Interviewer: A tryptophan sits in a loop of our target, a DUF192 domain-containing protein from Alphaproteobacteria, where a nanobody is modelled to dock.

The target sequence is: MNAIFRKAGLALGLSLLAFSAVAQESEDLATIVSGDLRHEFTVEVVDTDETRSRGLMFVEELAPDAGMLFDFFEERPVAFWMQNTLIPLDMLFIKSDGEIARIHENAVPMDRTAIPSGEPVRFVLEIPGGRSAELGLEAGDTLEHPRVGTEAEAAVE

The starting nanobody is: EVQLVESGGGVVQPGGSLRLSCAASGFTLSKYDMSWVRQAPGKGPEWVSYIFSDDGSTRYADSVKGRFTISRDNSKNTLYLQMNSLRPEDTALYYCAKPARVMLGDNPGLSSQGTLVTVSS

Co-folded model of the target and the binder:
């Protein structure tokens, strides 16, 4: 469906900014709450075997407030690696209640070393490498997103 | 059972051509991104080529651009790598893979065993 990061053109119209007031409940908004601060990311949600497997492979740039939210629908141990991934990423491993369990900063492009969640998680948020440190994000911070607290069944194809 | 089985390797002289095949069973190949990877003796794995499932677009390592072509035949559930203008540095074990950013339990991704390509005079 959405390969916007891979096909990076001028597809993002500034006209959508005129309607930003109506986008507050959409699945494309992920907010990390850190103390009294709120940090908004525009995300693509990936929730099928195919889309999770691709992730951000071959994406050449990612805006500072952009990311990808992986949803596994249930908590489980997961691990990621940087196969076919051209840019550095931070990986936020997030429990089903939205609590960040672990942050892996500045995952190295093309590195095939496993990066484990450490404990069972439902979500992983990938953002540009270094952004979590820049914003002061840490384990124990909270993801707010429409999917947090839901029991959605995965669509398997 | 889910499998990838490759074939078509062998010995060829510099400047020659080979076509590798990778037959998938137990899953529909066209639903997933697919890749060719090679590993030369004493070196780590190097991705060679990639094909995206949604639009069929392709990517190539710089070292093979213009010489190699990835393709698939969905009716045969088979991935191909056409290798032209082969050079001695293309000598490697070649395997196909269903790549994954995510390793879940006992399903860390899928790759074939590999077929040796030797380019020598």
């Amino acid at each position: 469906m959405n390969a916007i990061f891979r096909k990076a053109g001028l597809a993002l119209g500034l006209s959508l900014l005129a309607f930003s007031a109506v986008a507050q409940e959409s699945e494309d908004l992920a907010t990390i709450v850190s103390g009294d601060l709120r940090h908004e990311f525009t995300v693509e949600v990936v929730d099928t075997d195919e889309t999770r497997s691709r992730g951000l492979m071959f994406v050449e740039e990612l805006a500072p407030d952009a990311g990808m939210l992986f949803d596994f629908f249930e908590e489980r141990p997961v691990a990621f690696w940087m196969q076919n991934t051209l840019i550095p990423l931070d990986m936020l491993f997030i429990k089903s209640d939205g609590e960040i369990a672990r942050i892996h900063e500045n995952a190295v492009p093309m590195d095939r070393t496993a990066i484990p969640s450490g404990e069972p998680v439902r979500f992983v948020l990938e953002i540009p490498g270094g952004r979590s440190a820049e914003l002061g994000l840490e384990a124990g911070d909270t993801l707010e997103h429409p999917r947090v607290g839901t029991e959605a069944e995965a669509a398997v194809e | 059972e889910v499998q990838l089985v490759e074939s078509g390797g062998g010995v060829v002289q510099p400047g020659g051509s080979l076509r590798l095949s990778c037959a998938a069973s137990g899953f529909t190949l066209s639903k997933y991104d697919m890749s060719w990877v090679r590993q030369a003796p004493g070196k780590g794995p190097e991705w060679v080529s990639y094909i995206f499932s949604d639009d069929g677009s392709t990517r190539y390592a710089d070292s093979v651009k213009g010489r190699f072509t990835i393709s698939r035949d969905n009716s045969k559930n088979t991935l191909y790598l056409q290798m032209n203008s082969l050079r001695p540095e293309d000598t490697a074990l070649y395997y196909c893979a269903k790549p994954a950013r995510v390793m879940l339990g006992d399903n860390p991704g899928l790759s074939s065993q590999g077929t040796l390509v030797t380019v020598s005079s």

How should I read the comparisons?

Designer: Every structure and binding outcome here is a computer prediction, with nothing measured. Each variant is compared with the working design, the best so far. Numbering runs sequentially along each chain, without an antibody scheme.

Interviewer: In the binder's CDR3 loop, Arg101 forms a salt bridge with target Glu126, hydrogen-bonds to Ser53, Trp81 and Thr85, and rests against Met57. Does p.Arg101Tyr enhance binding?

Designer: No, predicted binding falls, so arginine stays. The variant cannot be placed reliably, but tyrosine presumably misses the charge pairing with Glu126.

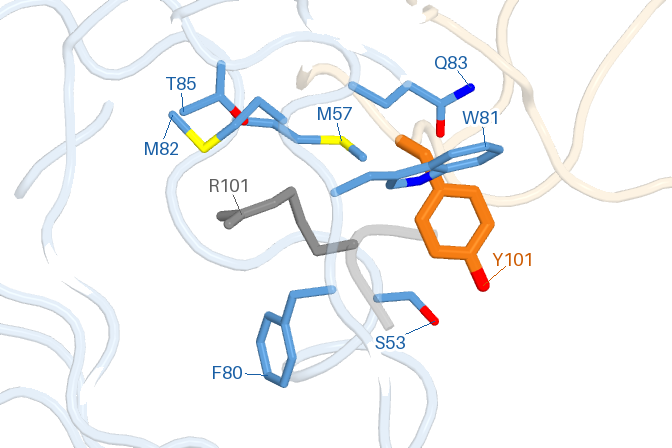
The p.Arg101Tyr variant is laid onto the earlier pose near target Ser53, Trp81 and Thr85, with the old side chain gray, the new orange and target residues blue. Dashes in these pictures mark polar contacts in a single prediction; the description keeps to bonds found in a majority of the models.

Interviewer: Next door, binder Ala100 makes backbone hydrogen bonds with target Trp81 and Gln83. Can you help me understand how p.Ala100Ser affects recognition?

Designer: Predicted recognition improves greatly, and this becomes the working design. Serine keeps those bonds while also touching and hydrogen-bonding to target Ser53. Its small hydroxyl probably supplies a polar partner without disturbing the backbone.

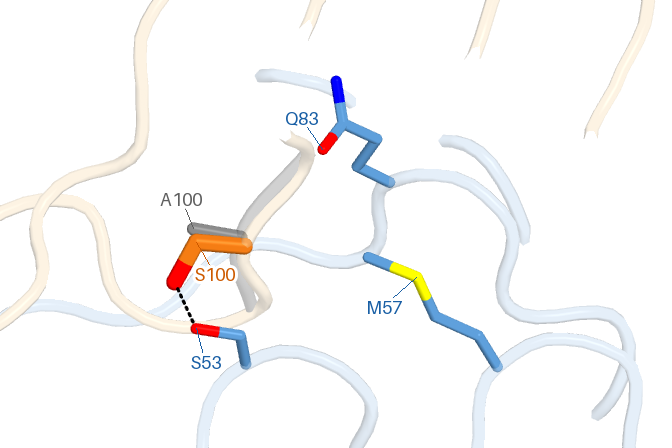
The p.Ala100Ser mutation is shown with target Ser53, Met57 and Gln83.

Interviewer: Binder Ser100 and Arg101 both engage target Ser53 and Trp81, while Gly105 has no lasting contact. Following p.Ser100Arg, p.Arg101Phe and p.Gly105Tyr, how does binding compare?

Designer: It is predicted to be far worse, with no dependable pose. Losing the serine hydroxyl and the bridge to target Glu126 could explain that, though the mutations cannot be judged separately.

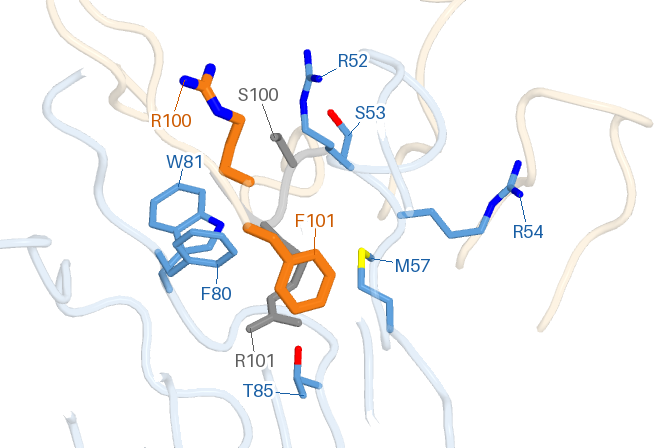
The p.Arg101Phe and p.Ser100Arg mutations appear with target Ser53, Met57 and Trp81.

Interviewer: At the edge of CDR2, binder Tyr50 lies against target Met57 and Phe58. Can you tell me whether p.Tyr50Leu damages the interface?

Designer: Yes, predicted binding suffers badly. No trustworthy pose emerges, but leucine, although hydrophobic, may not cover that patch as a broad aromatic ring does.

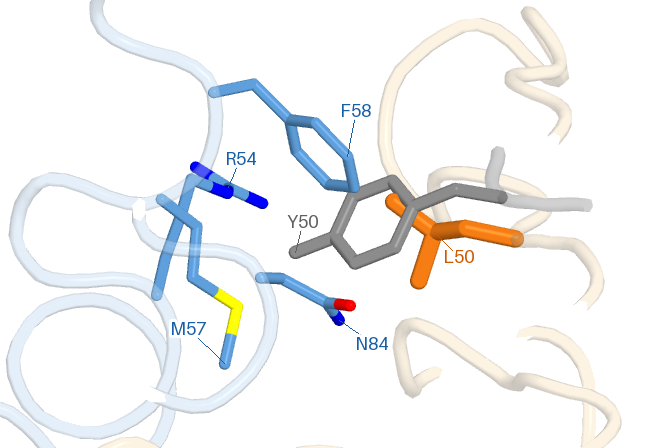
The p.Tyr50Leu mutation is shown with target Met57, Phe58 and Asn84.

Interviewer: In CDR1, binder Lys31 grazes target Glu50 and binder Tyr32 leans on it. What happens with p.Lys31Tyr and p.Tyr32Arg, plus p.Tyr50Ser at the patch we just discussed?

Designer: Binding is expected to drop sharply, and the docking is uncertain. Removing the ring beside target Met57 and Phe58 is a plausible cause, although the CDR1 mutations may contribute.

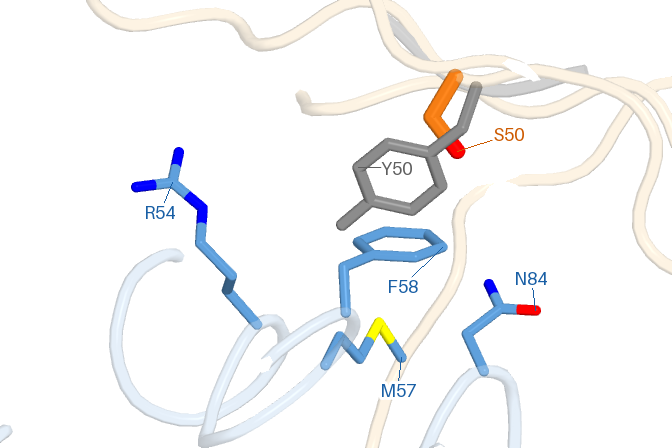
The p.Tyr50Ser mutation appears with target Arg54, Met57 and Phe58.

Interviewer: I only have budget for variants that improve binding. Does p.Tyr32His alone qualify, replacing the ring that leans on target Glu50?

Designer: It qualifies: predicted binding rises, and His32 joins the working design. Histidine still rests against Glu50 and adds a hydrogen bond. A ring nitrogen probably offers the glutamate a better-placed donor than tyrosine's hydroxyl.

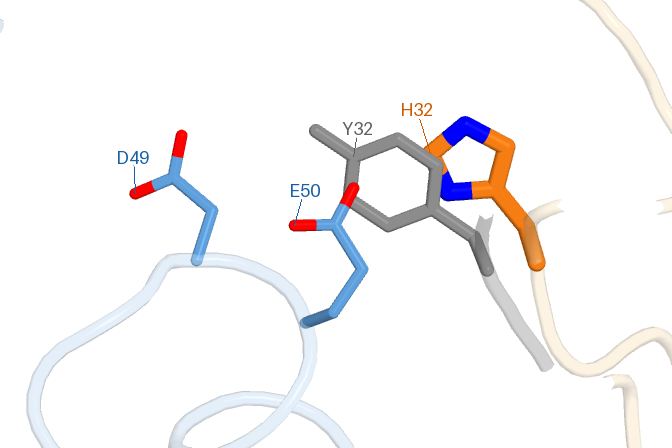
The p.Tyr32His mutation is shown with target Asp49 and Glu50.

Interviewer: Back in CDR3, Met103 pairs its backbone with target Ala79 and nestles against Ala79, Trp81 and Ala114. Binder Gly105 brushes target Pro77, and binder Gly109 has no regular partner. Do p.Met103Leu, p.Gly105Asp and p.Gly109Pro together enhance binding?

Designer: Yes, modelled binding improves, and all three carry forward. Leu103 keeps methionine's contacts, while Asp105 and Pro109 make no persistent ones, so contacts don't explain the gain. Replacing glycines might stiffen the loop, but no single mutation can take credit.

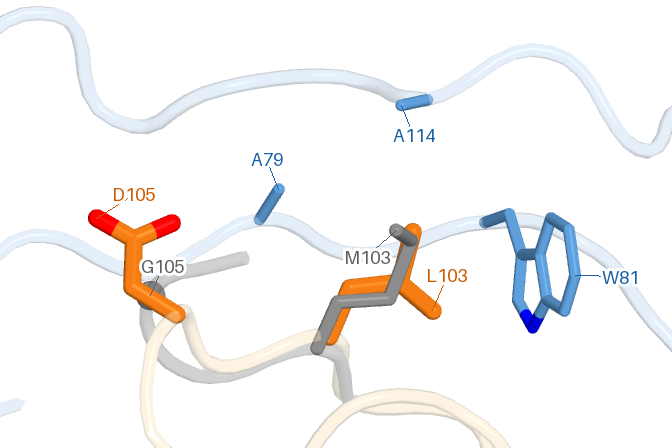
The p.Met103Leu and p.Gly105Asp mutations appear with target Ala79, Trp81 and Ala114.

Interviewer: Given binder Ser100's hydrogen bond to target Ser53, I wonder what p.Ser100His does to recognition.

Designer: Recognition suffers in the prediction, so serine stays. Histidine retains the backbone bonds to target Trp81 and Gln83 and leans on Trp81, but loses Ser53. Its ring seems too large to take the hydroxyl's place.

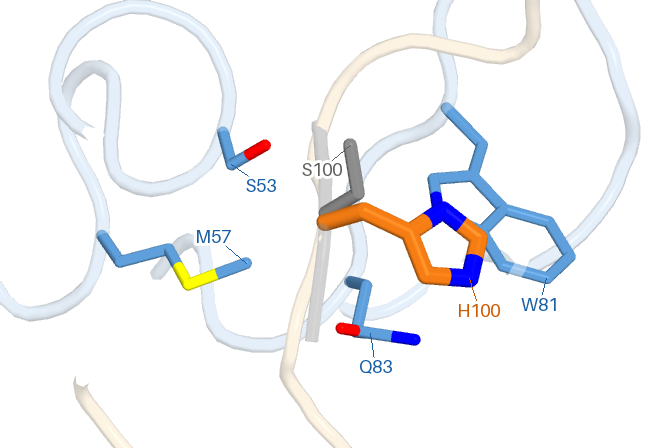
The p.Ser100His mutation is shown with target Ser53, Trp81 and Gln83.

Interviewer: The binder's own Ser53, in CDR2, skims target Glu50 and Arg54. Binder Asp54 bridges to that arginine, as Arg101 does to target Glu126. After p.Ser53Phe, p.Asp54Glu and p.Arg101His, how does the variant compare?

Designer: Its computed binding is far worse. Phe53 meets target Glu50, Glu54 keeps the bridge, and His101 hydrogen-bonds to target Glu126 without a salt bridge. Binder His32 and Asp33 also lose their hydrogen bonds to Glu50. Weaker charge pairing and a disturbed CDR1 may both matter.

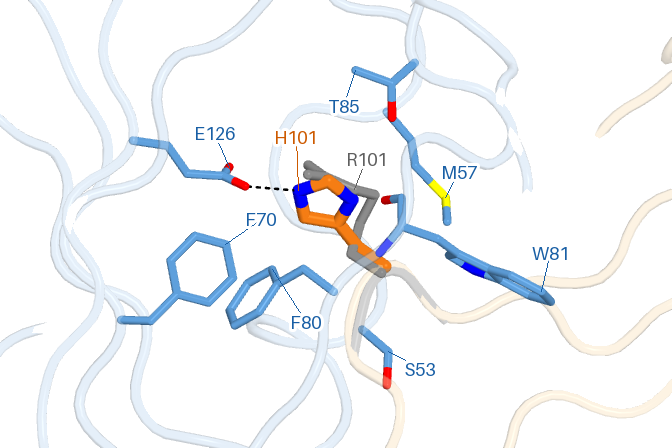
The p.Arg101His mutation appears with target Phe70, Phe80 and Glu126.

Interviewer: Binder Asp33 forms a salt bridge with target Arg54 and a backbone hydrogen bond with target Glu50, whose like charge lies close. Would p.Asp33Arg damage the interface?

Designer: Yes, binding is predicted to suffer severely, even though Arg33 gains a salt bridge with Glu50 and a hydrogen bond to target Ser53. The Arg54 bridge disappears, and binder Phe52 loses contact with Arg54 too. Pairing with that arginine apparently matters more than relieving the repulsion.

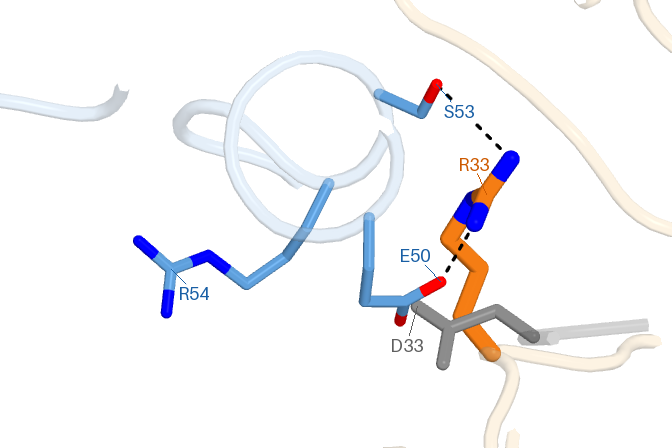
The p.Asp33Arg mutation is shown with target Glu50, Ser53 and Arg54.

Interviewer: Binder Asp33, Arg101 and Asp106 form salt bridges with target Arg54, Glu126 and Arg76, respectively. What happens with p.Asp33Asn, p.Arg101Ile and p.Asp106Glu?

Designer: Predicted binding plunges, leaving no reliable structure to inspect. Glutamate preserves the charge at 106, so neutralising 33 and 101 is the likelier cause, though this variant cannot establish that.

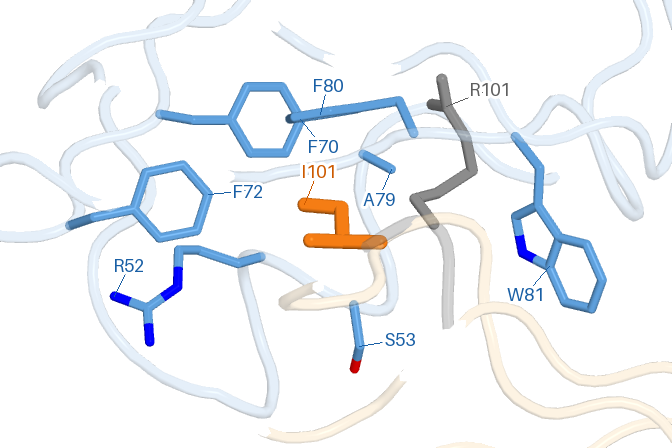
The p.Arg101Ile mutation appears with target Ser53, Phe80 and Trp81.

Interviewer: Does p.Asp106Gly, removing the CDR3 partner of target Arg76, earn a place in a budget reserved for improvements?

Designer: It doesn't; predicted binding is about flat, and Asp106 stays. Glycine makes no lasting contact, while binder Pro109 now reaches target Trp81. Either the bridge contributes little or the new packing offsets its loss.

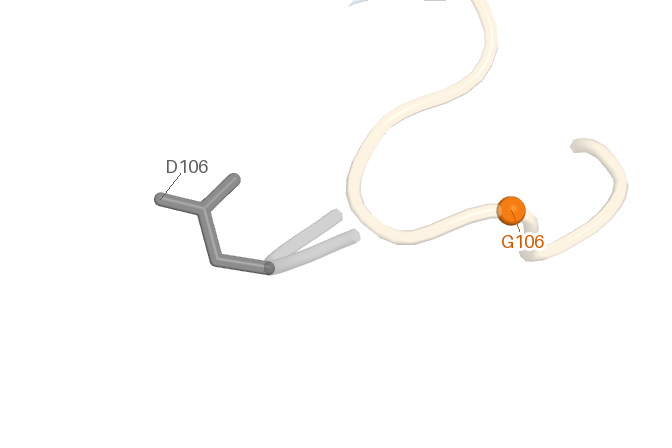
The p.Asp106Gly site is shown with the old binder laid onto the new pose and no target residue near enough to draw.

Interviewer: In CDR2, binder Asp54 pairs with target Arg54. Does p.Asp54Gly enhance binding?

Designer: No, computed binding is essentially unaltered, so the working design stands. Glycine loses the contact, but binder Ser53 gains a hydrogen bond to Arg54. With binder Asp33 still supplying a negative charge, that may suffice.

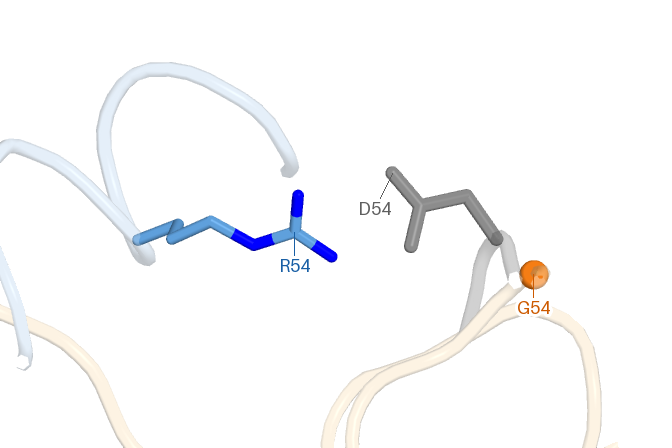
The p.Asp54Gly mutation is shown with target Arg54.

Interviewer: Binder Arg101 reaches target Thr85 and Glu126. Could you explain the effect of p.Arg101Val on recognition?

Designer: Modelled recognition worsens. Valine keeps the backbone pairing with target Ser53 and Trp81 and touches Met57, Phe70 and Phe80, but loses Thr85 and Glu126. Hydrophobic packing seems a poor substitute for arginine's long reach and charged tip.

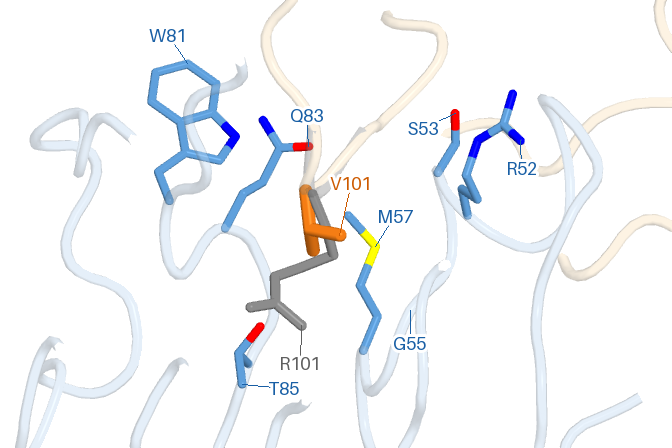
The p.Arg101Val mutation appears with target Ser53, Met57, Trp81 and Thr85.

Interviewer: Binder Asp33 engages target Glu50 and Arg54. Following p.Asp33Gly, how does the binder compare with the working design?

Designer: It is expected to bind far worse. Glycine holds neither partner, binder His32 loses its hydrogen bond to Glu50, and binder Trp47 and Tyr50 part from target Asn84. The aspartate probably helps position its neighbours as well as providing charge.

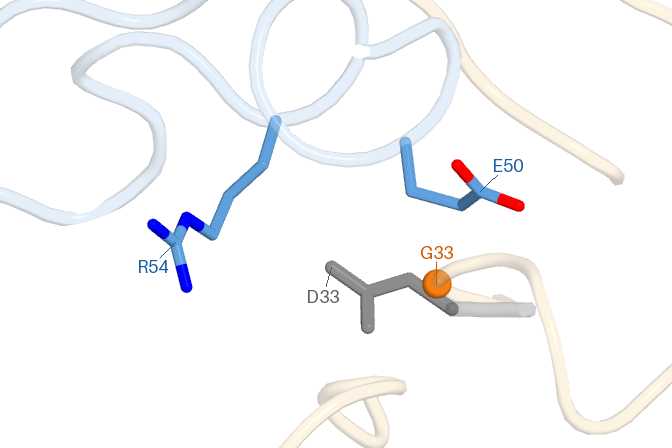
The p.Asp33Gly mutation is shown with target Glu50 and Arg54.

Interviewer: Would p.Ser100Phe, replacing the hydroxyl beside target Ser53, harm the interface?

Designer: Yes, predicted binding declines. Like histidine, phenylalanine keeps the backbone bonds and settles against target Trp81 while giving up Ser53. Binder Leu103 also loses its packing with target Trp81 and Ala114, suggesting that the ring crowds the loop.

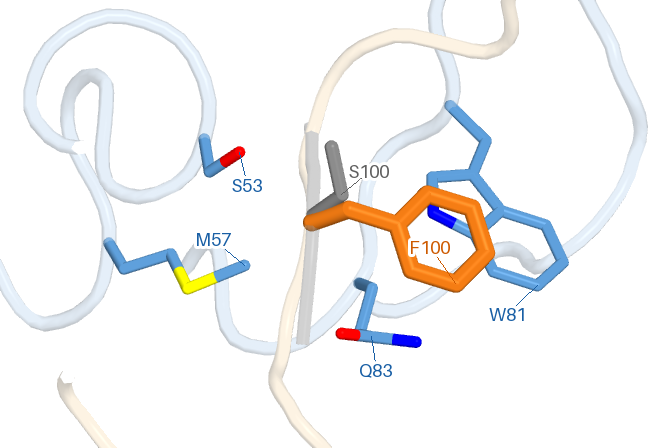
The p.Ser100Phe mutation appears with target Ser53, Trp81 and Gln83.

Interviewer: In the working design, Tyr50 covers target Met57, Phe58 and Asn84. What happens to binding with p.Tyr50Lys?

Designer: It falls steeply in the prediction. Of those partners, lysine keeps only Phe58, and it brings positive charge near target Arg54. Lost packing and repulsion probably outweigh a new salt bridge between binder Asp105 and target Arg76.

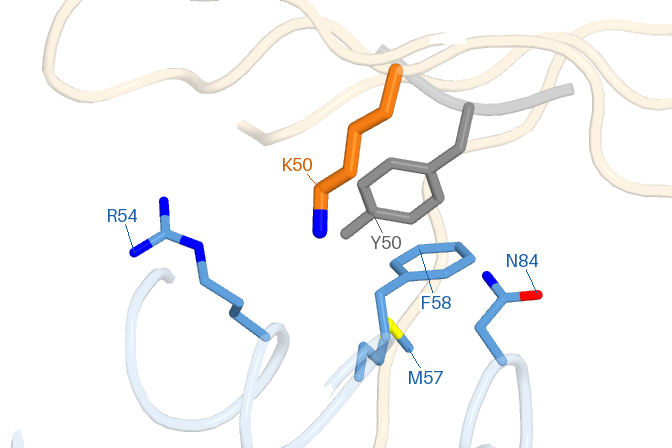
The p.Tyr50Lys mutation is shown with target Arg54, Met57, Phe58 and Asn84.

Interviewer: Beside that tyrosine, binder Phe52 rests on target Arg54 and Phe58, while in CDR3 Leu103 meets target Ala79, Trp81 and Ala114. Does combining p.Tyr50Phe, p.Phe52Gly and p.Leu103Met qualify for my budget?

Designer: It doesn't; computed binding is much weaker. Met103 preserves leucine's contacts, but Phe50 touches only target Phe58, and Gly52 has no stable partner. Binder Pro45 and Trp47 also lose target Arg112 and Asn84, respectively. Reduced aromatic coverage is a reasonable explanation, though no mutation is isolated.

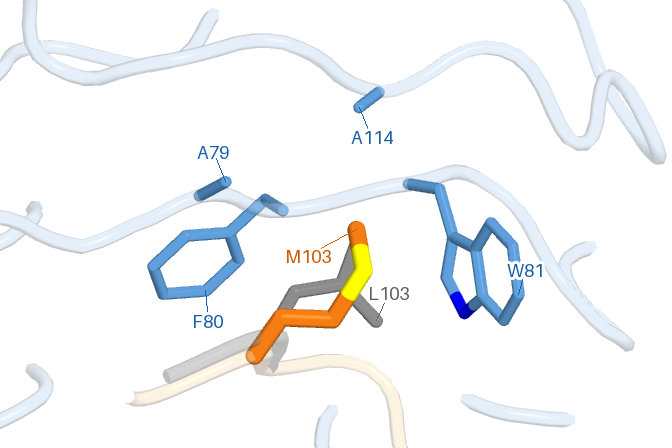
The p.Leu103Met mutation appears with target Ala79, Trp81 and Ala114.

Interviewer: Which design comes out best overall?

Designer: The one carrying p.Tyr32His, p.Ala100Ser, p.Met103Leu, p.Gly105Asp and p.Gly109Pro. It is predicted to bind far better than the start, with a confidently modelled interface.

Its sequence is: EVQLVESGGGVVQPGGSLRLSCAASGFTLSKHDMSWVRQAPGKGPEWVSYIFSDDGSTRYADSVKGRFTISRDNSKNTLYLQMNSLRPEDTALYYCAKPSRVLLDDNPPLSSQGTLVTVSS

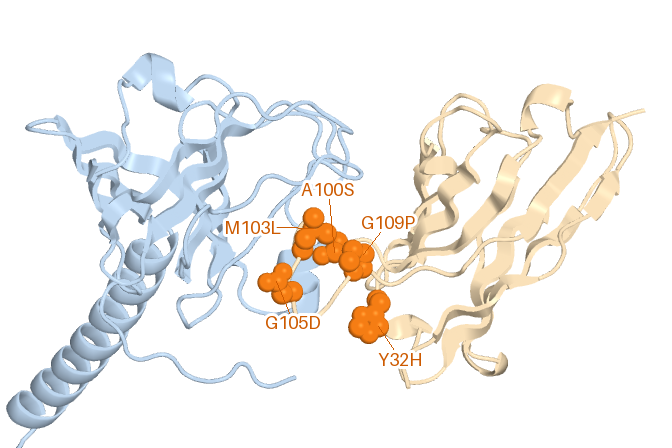
The whole final complex shows the target in pale blue, the binder in pale orange, and side chains differing from the start as orange spheres.

Interviewer: So what does this target want from a binder?

Designer: The predictions favor a CDR3 whose backbone hydrogen-bonds along target Ala79, Trp81 and Gln83. That loop does best with a small hydroxyl at 100 for target Ser53 and arginine at 101 for target Thr85 and Glu126. Hydrophobic side chains at 102 to 104 add packing, although 102 and 104 are never varied here.

Elsewhere on the binder, they favor histidine at 32 for target Glu50, aspartate at 33 for target Arg54, and tyrosine at 50 over target Met57 and Phe58. An aromatic ring at 52 probably helps, though that evidence comes from a combined variant.

They argue against bulky residues at 100, replacing the arginine at 101, removing or reversing the charge at 33, and losing the ring at 50. Salt bridges differ in value: binder Asp54 and Asp106 can each become glycine with little predicted change, whereas Asp33 cannot.